# Side-chain changes in a minibinder for a PilZ domain-containing protein

The target was a PilZ domain-containing protein from Oxalobacteraceae.

Target sequence: MTDPRREHVRRLLQVDAYITDSHGQHPLTVQIIDIARMGVAFVSDRPMPTGAQFVLHFSFPGSAIRNEITLTVVHSAPIGTHGRYRNGARFLTISEDCAERIFEYVTTAPA

Starting binder sequence: SNLSIEEKADLVIKLLRNYEENILEVAIAVRYVLYENPDGLEEFKRFLKERMSKEDLKSFKKFASWYLYEDEFKEVFQ

Co-folded model of the target and the binder:
Amino acid sequence: MTDPRREHVRRLLQVDAYITDSHGQHPLTVQIIDIARMGVAFVSDRPMPTGAQFVLHFSFPGSAIRNEITLTVVHSAPIGTHGRYRNGARFLTISEDCAERIFEYVTTAPA
Amino acid sequence: SNLSIEEKADLVIKLLRNYEENILEVAIAVRYVLYENPDGLEEFKRFLKERMSKEDLKSFKKFASWYLYEDEFKEVFQ
Repeated sequence: MTDPRREHVRRLLQVDAYITDSHGQHPLTVQIIDIARMGVAFVSDRPMPTGAQFVLHFSFPGSAIRNEITLTVVHSAPIGTHGRYRNGARFLTISEDCAERIFEYVTTAPA
Repeated sequence: SNLSIEEKADLVIKLLRNYEENILEVAIAVRYVLYENPDGLEEFKRFLKERMSKEDLKSFKKFASWYLYEDEFKEVFQ
């Protein structure tokens, strides 16, 4: 039975990932810190302009499947004074298979 | 790590002594309790309340204002 809170809740996901432009160029390494059905949060070494669009590239722990998601930045704020930023982004373009993998991840209890 | 709730609270307090440098590590420890061990949250909060100095509490609130979502903040501070 699905817990309604889990359908709307973020789950911790702490993996290295990278973002690129729409042409797969200019990669920037980021650290994902959590994920939900409709968005993701990550830490970067520079501010991300609100409204900017990027392609996020990552794999879930233990999986060789590469997920690619176009996202738009909703907010970016410094965490401390050492040049790190916490960024929230919303998914814009996501394949059905990727959406299903994210749904399974966010509704499954951590191991 | 496989630390007890008491040990996790002590680790957070130790990390707060340089919280800007350790902000991600503090976040990992706190959010682990919130998401992975919610049954331990009240005990975790009790150890923090019992063992943080006034200066530790100021640092903890600063960390929380920078890093935690509103719902996470409410869980920790209510």

Every structure and binding effect described here was predicted by computation, and none was measured.

1. We began with Y32M, in the binder's second helix, and the predicted effect was positive. Tyr32 had only grazed the target's Leu12, and methionine did the same, so the local contacts offered little explanation. Elsewhere, binder Tyr35 and Asp71 came to rest against target Met1. This variant became the parent sequence, the base for further mutations.

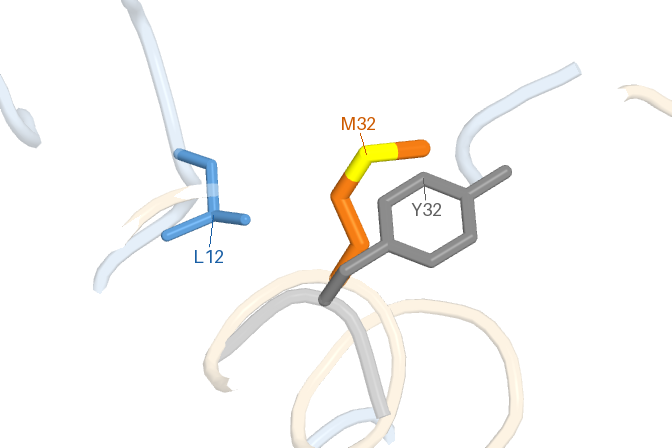
Y32M is shown beside target Leu12, with the old side chain in gray, the new one in orange and the target in blue. Only one of the repeated predictions is pictured each time, with dashes for its possible hydrogen bonds; the discussion ignores those that don't recur across predictions.

2. E20Q, in the same helix, was predicted to diminish binding sharply. Binder Glu20 had lain against the target loop at Gly80, Thr81 and His82, hydrogen-bonding to the side chain and backbone of Thr81 and, through its own backbone, to target Arg84. With glutamine, the binder could not be placed reliably. The two side chains are similar in shape, which suggested that this loop preferred a charged carboxylate. Glu20 stayed.

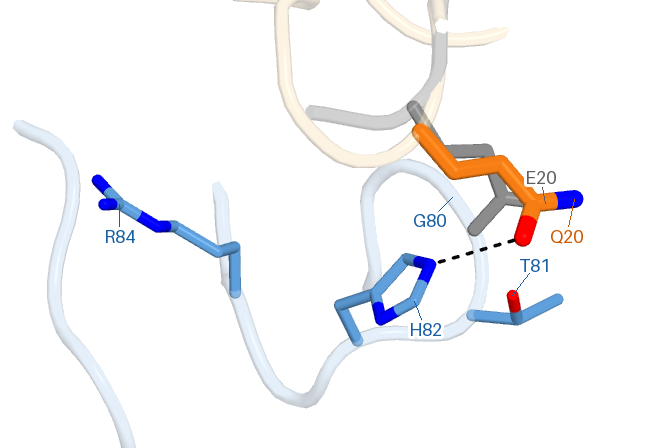
E20Q is shown with target Gly80, Thr81, His82 and Arg84.

3. Next came L68Y, in a binder loop, and it ranked far lower than the parent sequence. Leu68 had made no lasting contact with the target, yet the variant had no dependable binding position. Perhaps the larger ring disturbed its binder neighbors Tyr67 and Tyr69, which did touch the target. Leucine was retained.

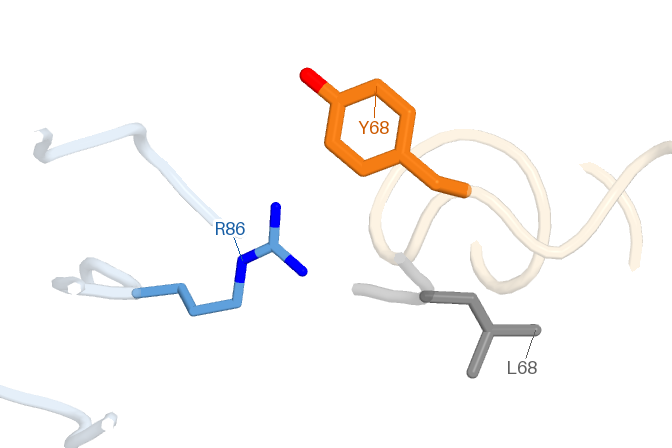
L68Y is overlaid on the parent's pose, near target Arg86.

4. R31F, in helix 2, was predicted to be severely damaging. Binder Arg31 had leaned on target Leu12, hydrogen-bonded to the backbone of Ile33 and formed a salt bridge with Asp34. Phenylalanine offers a hydrophobic surface but neither of those polar interactions, a likely reason why no convincing complex emerged. The mutation was dropped.

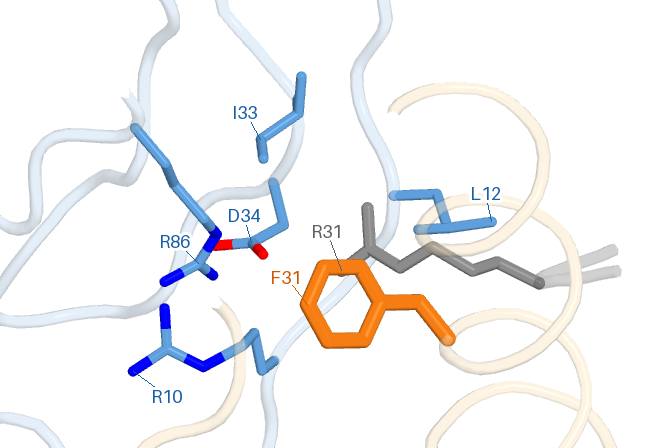
R31F is shown among target Arg10, Leu12, Ile33, Asp34 and Arg86.

5. W66E, in helix 4, was predicted to be tolerated, ranking about level with the parent sequence. Binder Trp66 had covered target Ile79 and Gly80. Glutamate still touched Ile79 and added a hydrogen bond to the Gly80 backbone, which may have offset the missing ring. Meanwhile, binder Tyr67 settled against target Arg86, binder Arg31 approached the like-charged target Arg10, and binder Asp71 left target Met1. With no clear gain, Trp66 remained.

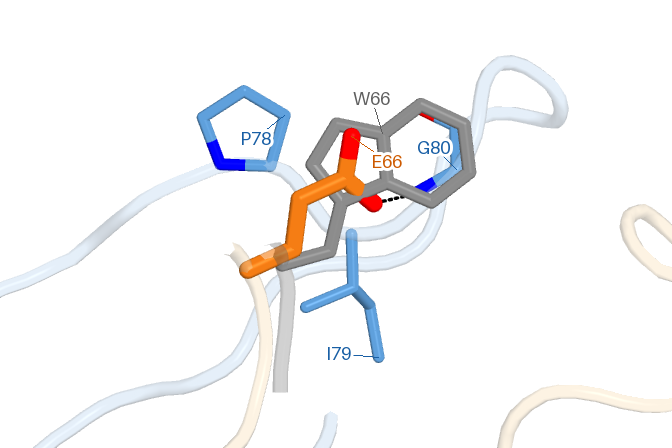
W66E is shown beside target Pro78, Ile79 and Gly80.

6. V26I, in helix 2, was expected to help. Neither valine nor isoleucine engaged the target consistently, and the loss of the contact between binder Asp71 and target Met1 hardly explained a gain. The extra carbon may have improved packing within the binder. Ile26 joined Met32 in the parent sequence.

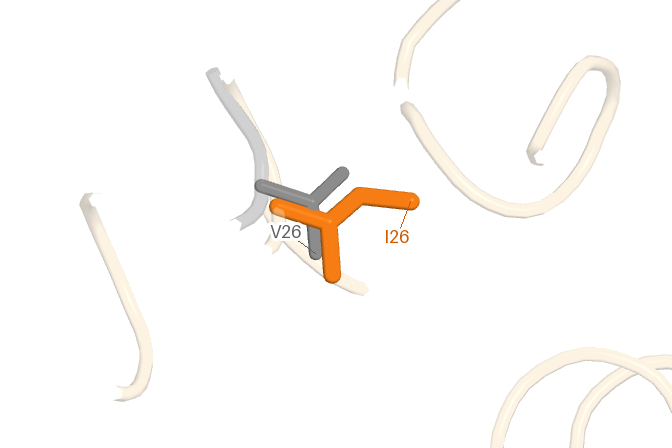
V26I is shown with no target residue near enough to draw.

7. This round combined L24G/L68Y, and the predicted effect was strongly negative. Binder Leu24, in helix 2, had lightly brushed target Gln31, Val43, Ile79 and Arg84, while the loop residue Leu68 had no stable partner on the target. The variant's placement became uncertain. Glycine can destabilize a helix, but L68Y had already fared badly alone, so the cost of L24G could not be separated out. Neither was kept.

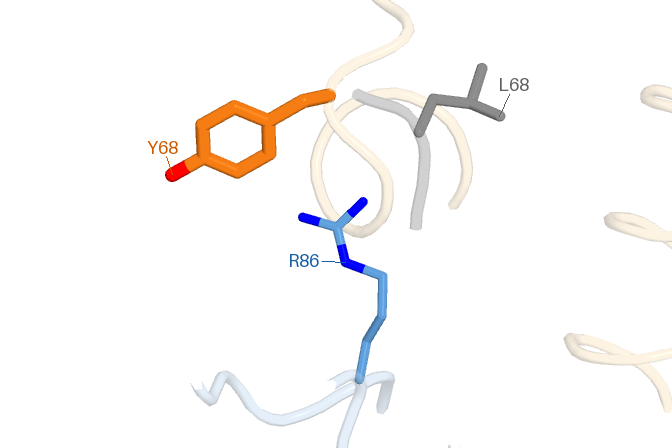
L68Y from the double mutant is superimposed on the parent's pose, with target Arg86.

8. W66E came up again, now alongside Ile26, and it ranked lower. Glutamate once more hydrogen-bonded to the backbone of target Gly80, but this time it did not preserve the tryptophan's packing against Ile79. That difference suggested that the hydrogen bond alone could not replace the ring, and that tolerance in one background need not transfer to another. The parent sequence kept Trp66.

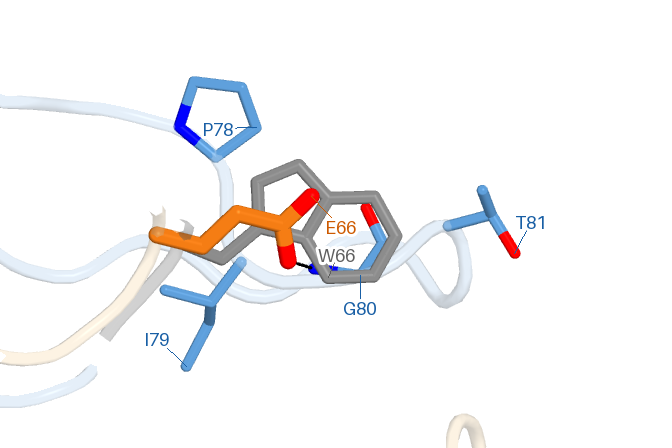
W66E is shown with target Pro78, Ile79, Gly80 and Thr81.

9. E20R/Y69R was expected to hurt badly. Binder Glu20 had held the target's Thr81 loop, while Tyr69, in a binder loop, had nestled against target Arg10, Asp34 and Arg86 and hydrogen-bonded to Asp34. No trustworthy arrangement was found for the variant. Both mutations brought positive charge near target arginines, making repulsion plausible, though neither could be blamed individually. The pair was discarded.

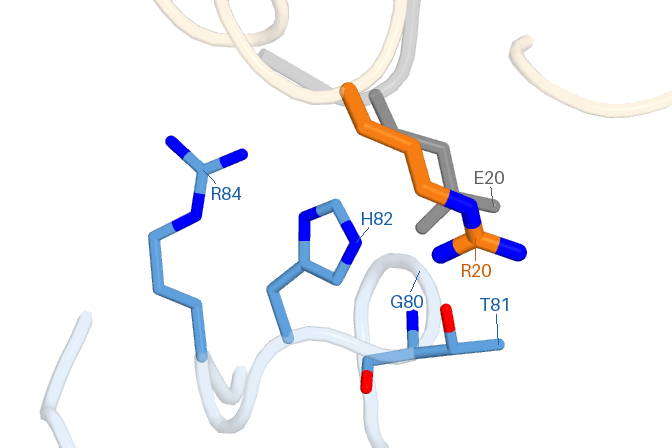
E20R is overlaid on the parent's pose, beside target Gly80, Thr81, His82 and Arg84.

10. With E20D/E72Q, the design ranked far lower, and the parent sequence stood. The model could no longer settle where the binder sat. Aspartate kept the charge of binder Glu20 but may have been too short to reach target Thr81. In helix 5, glutamine removed the charge behind binder Glu72's salt bridge to target Arg10. Either mutation, or both, could have been responsible.

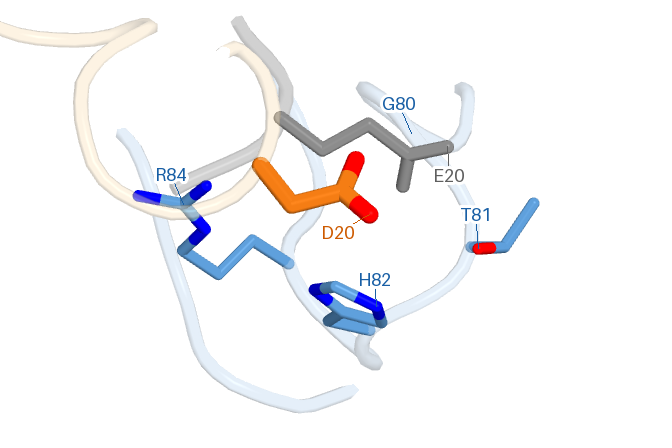
E20D is placed on the parent's pose, with target Gly80, Thr81, His82 and Arg84.

11. R31F/Y67L was predicted to diminish binding greatly. Binder Tyr67, in helix 4, had rested on target Ile33 and Ile79, with its backbone hydrogen-bonded to Arg86. Leucine might have covered that patch less well, but the complex was too uncertain to tell. R31F, which removed the charge facing target Asp34, had been very costly alone, so this round said little about Leu67. Both were set aside.

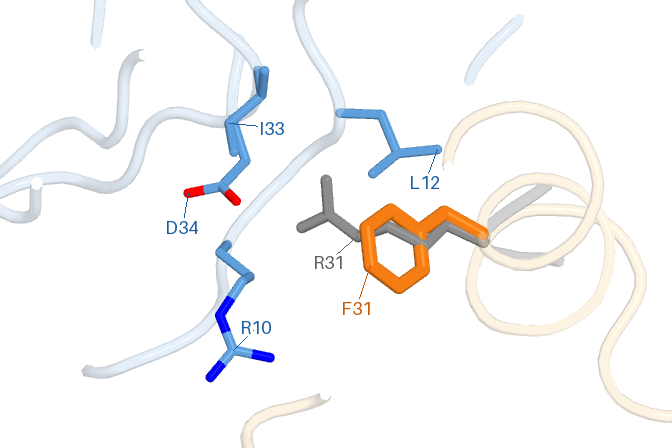
R31F from the double mutant is shown with target Arg10, Leu12, Ile33 and Asp34.

12. For E21Q, in helix 2, the predicted effect was roughly neutral. Binder Glu21 had only skimmed target Arg84, and glutamine made no persistent contact. The same substitution had been very costly next door at position 20, so the value of a carboxylate seemed to depend on having specific partners. The mutation was not carried forward.

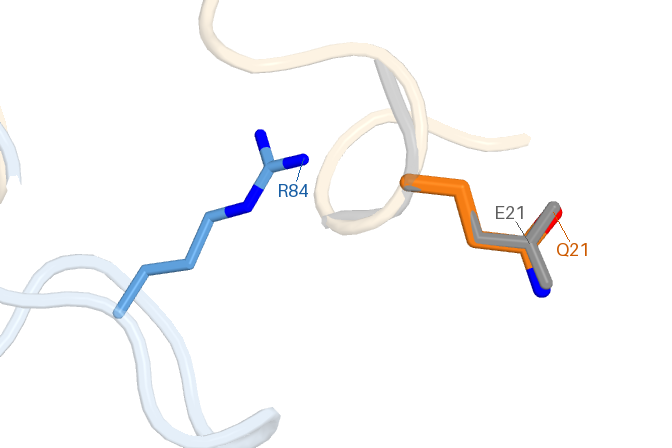
E21Q is shown near target Arg84.

13. W66T was predicted to be highly damaging, and it was not adopted. The short threonine in helix 4 lost the tryptophan's hold on target Ile79 and Gly80. New contacts, between binder Glu21 and target His82 and between binder Leu24 and target Val43, evidently did not compensate. Across the variants at position 66, the less contact remained with this target loop, the lower the design ranked against its parent.

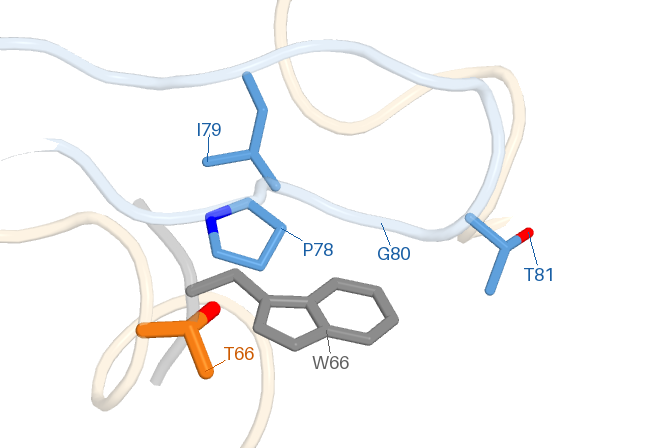
W66T is shown beside target Pro78, Ile79, Gly80 and Thr81.

14. R31Y, back in helix 2, ranked far lower than the parent sequence. Tyrosine can donate a hydrogen bond, but it cannot reproduce arginine's salt bridge to target Asp34, and the binding geometry was left unresolved. With both aromatic replacements faring badly, the site appeared to need arginine's charge, its flexible reach, or both. Binder Arg31 stayed.

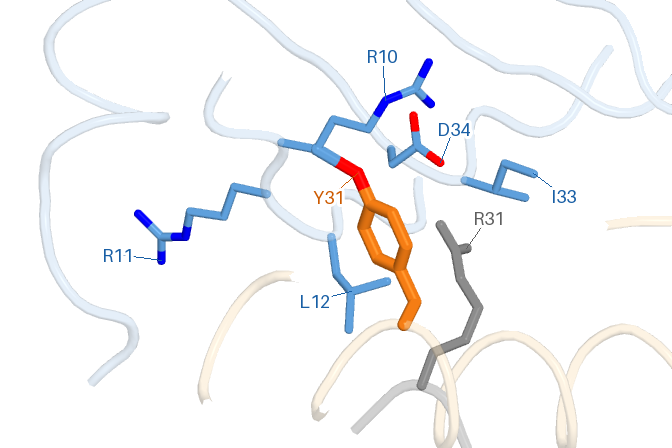
R31Y is shown among target Arg10, Arg11, Leu12, Ile33 and Asp34.

15. Y35F, further along helix 2, was expected to hurt. The ring still lay against target Arg10 and Leu12, but removing the hydroxyl eliminated the hydrogen bond to Arg10. Binder Arg31 also lost its bond to the backbone of target Ile33, and binder Tyr69 its packing against target Asp34. The hydroxyl may therefore have helped align this whole corner of the interface. Tyr35 was retained.

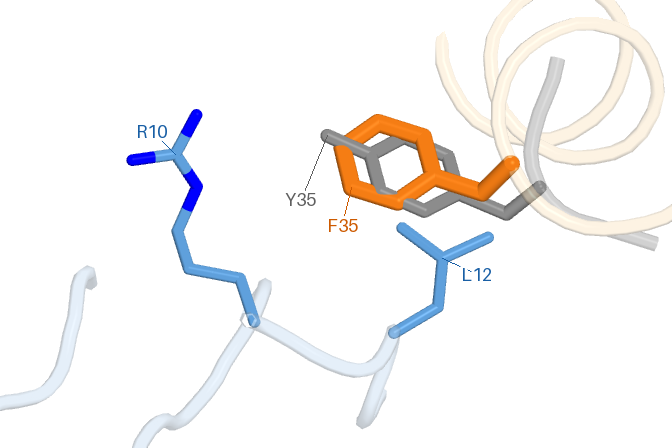
Y35F is shown with target Arg10 and Leu12.

16. I23K/I28S changed two positions in helix 2, and the predicted effect was heavily negative. Binder Ile23 had pressed against target Ile79, and binder Ile28 against target Gln14. With a charged lysine and a small polar serine in their places, no credible docking remained. Lost hydrophobic packing was a reasonable explanation, although each mutation's share was unknown. The parent sequence was unchanged.

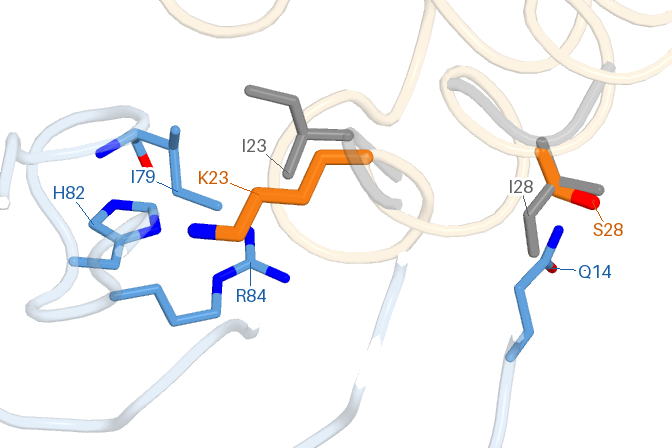
I23K/I28S is overlaid on the parent's pose, with target Gln14, Ile79, His82 and Arg84.

17. L34M/Y67F was predicted to boost binding. In helix 4, binder Phe67 preserved the tyrosine's packing against target Ile33 and Ile79 and its backbone hydrogen bond to Arg86, so this hydroxyl, unlike that of binder Tyr35, appeared dispensable. Binder position 34, in helix 2, had no sustained target contact before or after, while binder Leu24 gained packing against target Val43. Neither mutation could be credited alone, and both entered the parent sequence.

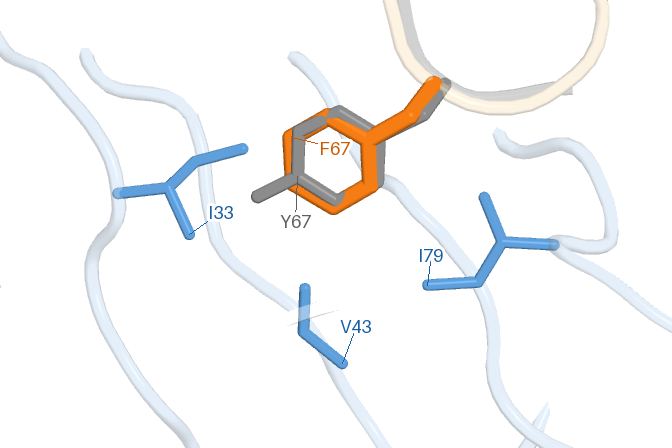
Y67F is shown with target Ile33, Val43 and Ile79.

The best design overall carried V26I/Y32M/L34M/Y67F. It ranked far higher than the starting binder, and its interface was predicted with confidence.

Final binder sequence: SNLSIEEKADLVIKLLRNYEENILEIAIAVRMVMYENPDGLEEFKRFLKERMSKEDLKSFKKFASWFLYEDEFKEVFQ

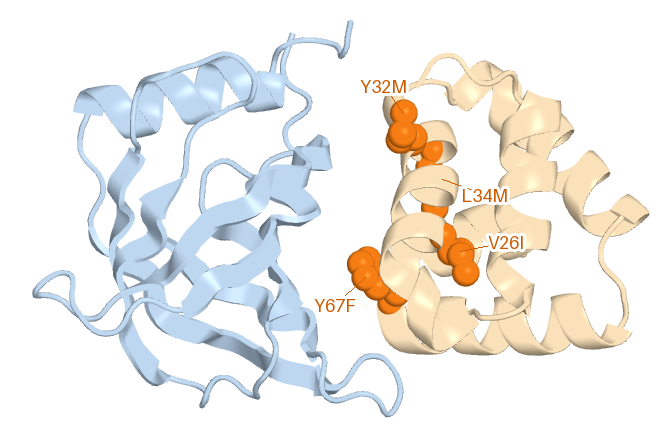
The whole final complex is shown with the target in pale blue, the binder in pale orange and the side chains that differ from the start as orange spheres.

So what did this target want from a binder? The predictions favored precise polar partners in two regions. One was the target's Thr81 loop, met by a glutamate at binder position 20. The other lay around target Arg10 and Asp34, where the binder supplied a positive Arg31, hydrogen-bonding tyrosines at 35 and 69, and acidic side chains at 71 and 72. Support for the last three positions came mainly from modelled contacts, since none was changed alone.

The predictions also favored hydrophobic cover for target Ile79 and its surroundings, provided by binder Ile23, a large Trp66 and an aromatic ring at 67, with binder Leu24 and Ile28 adding packing nearby. The highest-ranked design paired this interface with isoleucine at 26 and methionines at 32 and 34, all making little or no target contact. The changes to avoid, on this computed evidence, were neutralizing Glu20, putting an aromatic ring at 31, removing the Tyr35 hydroxyl, shrinking Trp66 until it lost target Ile79, and placing tyrosine at 68.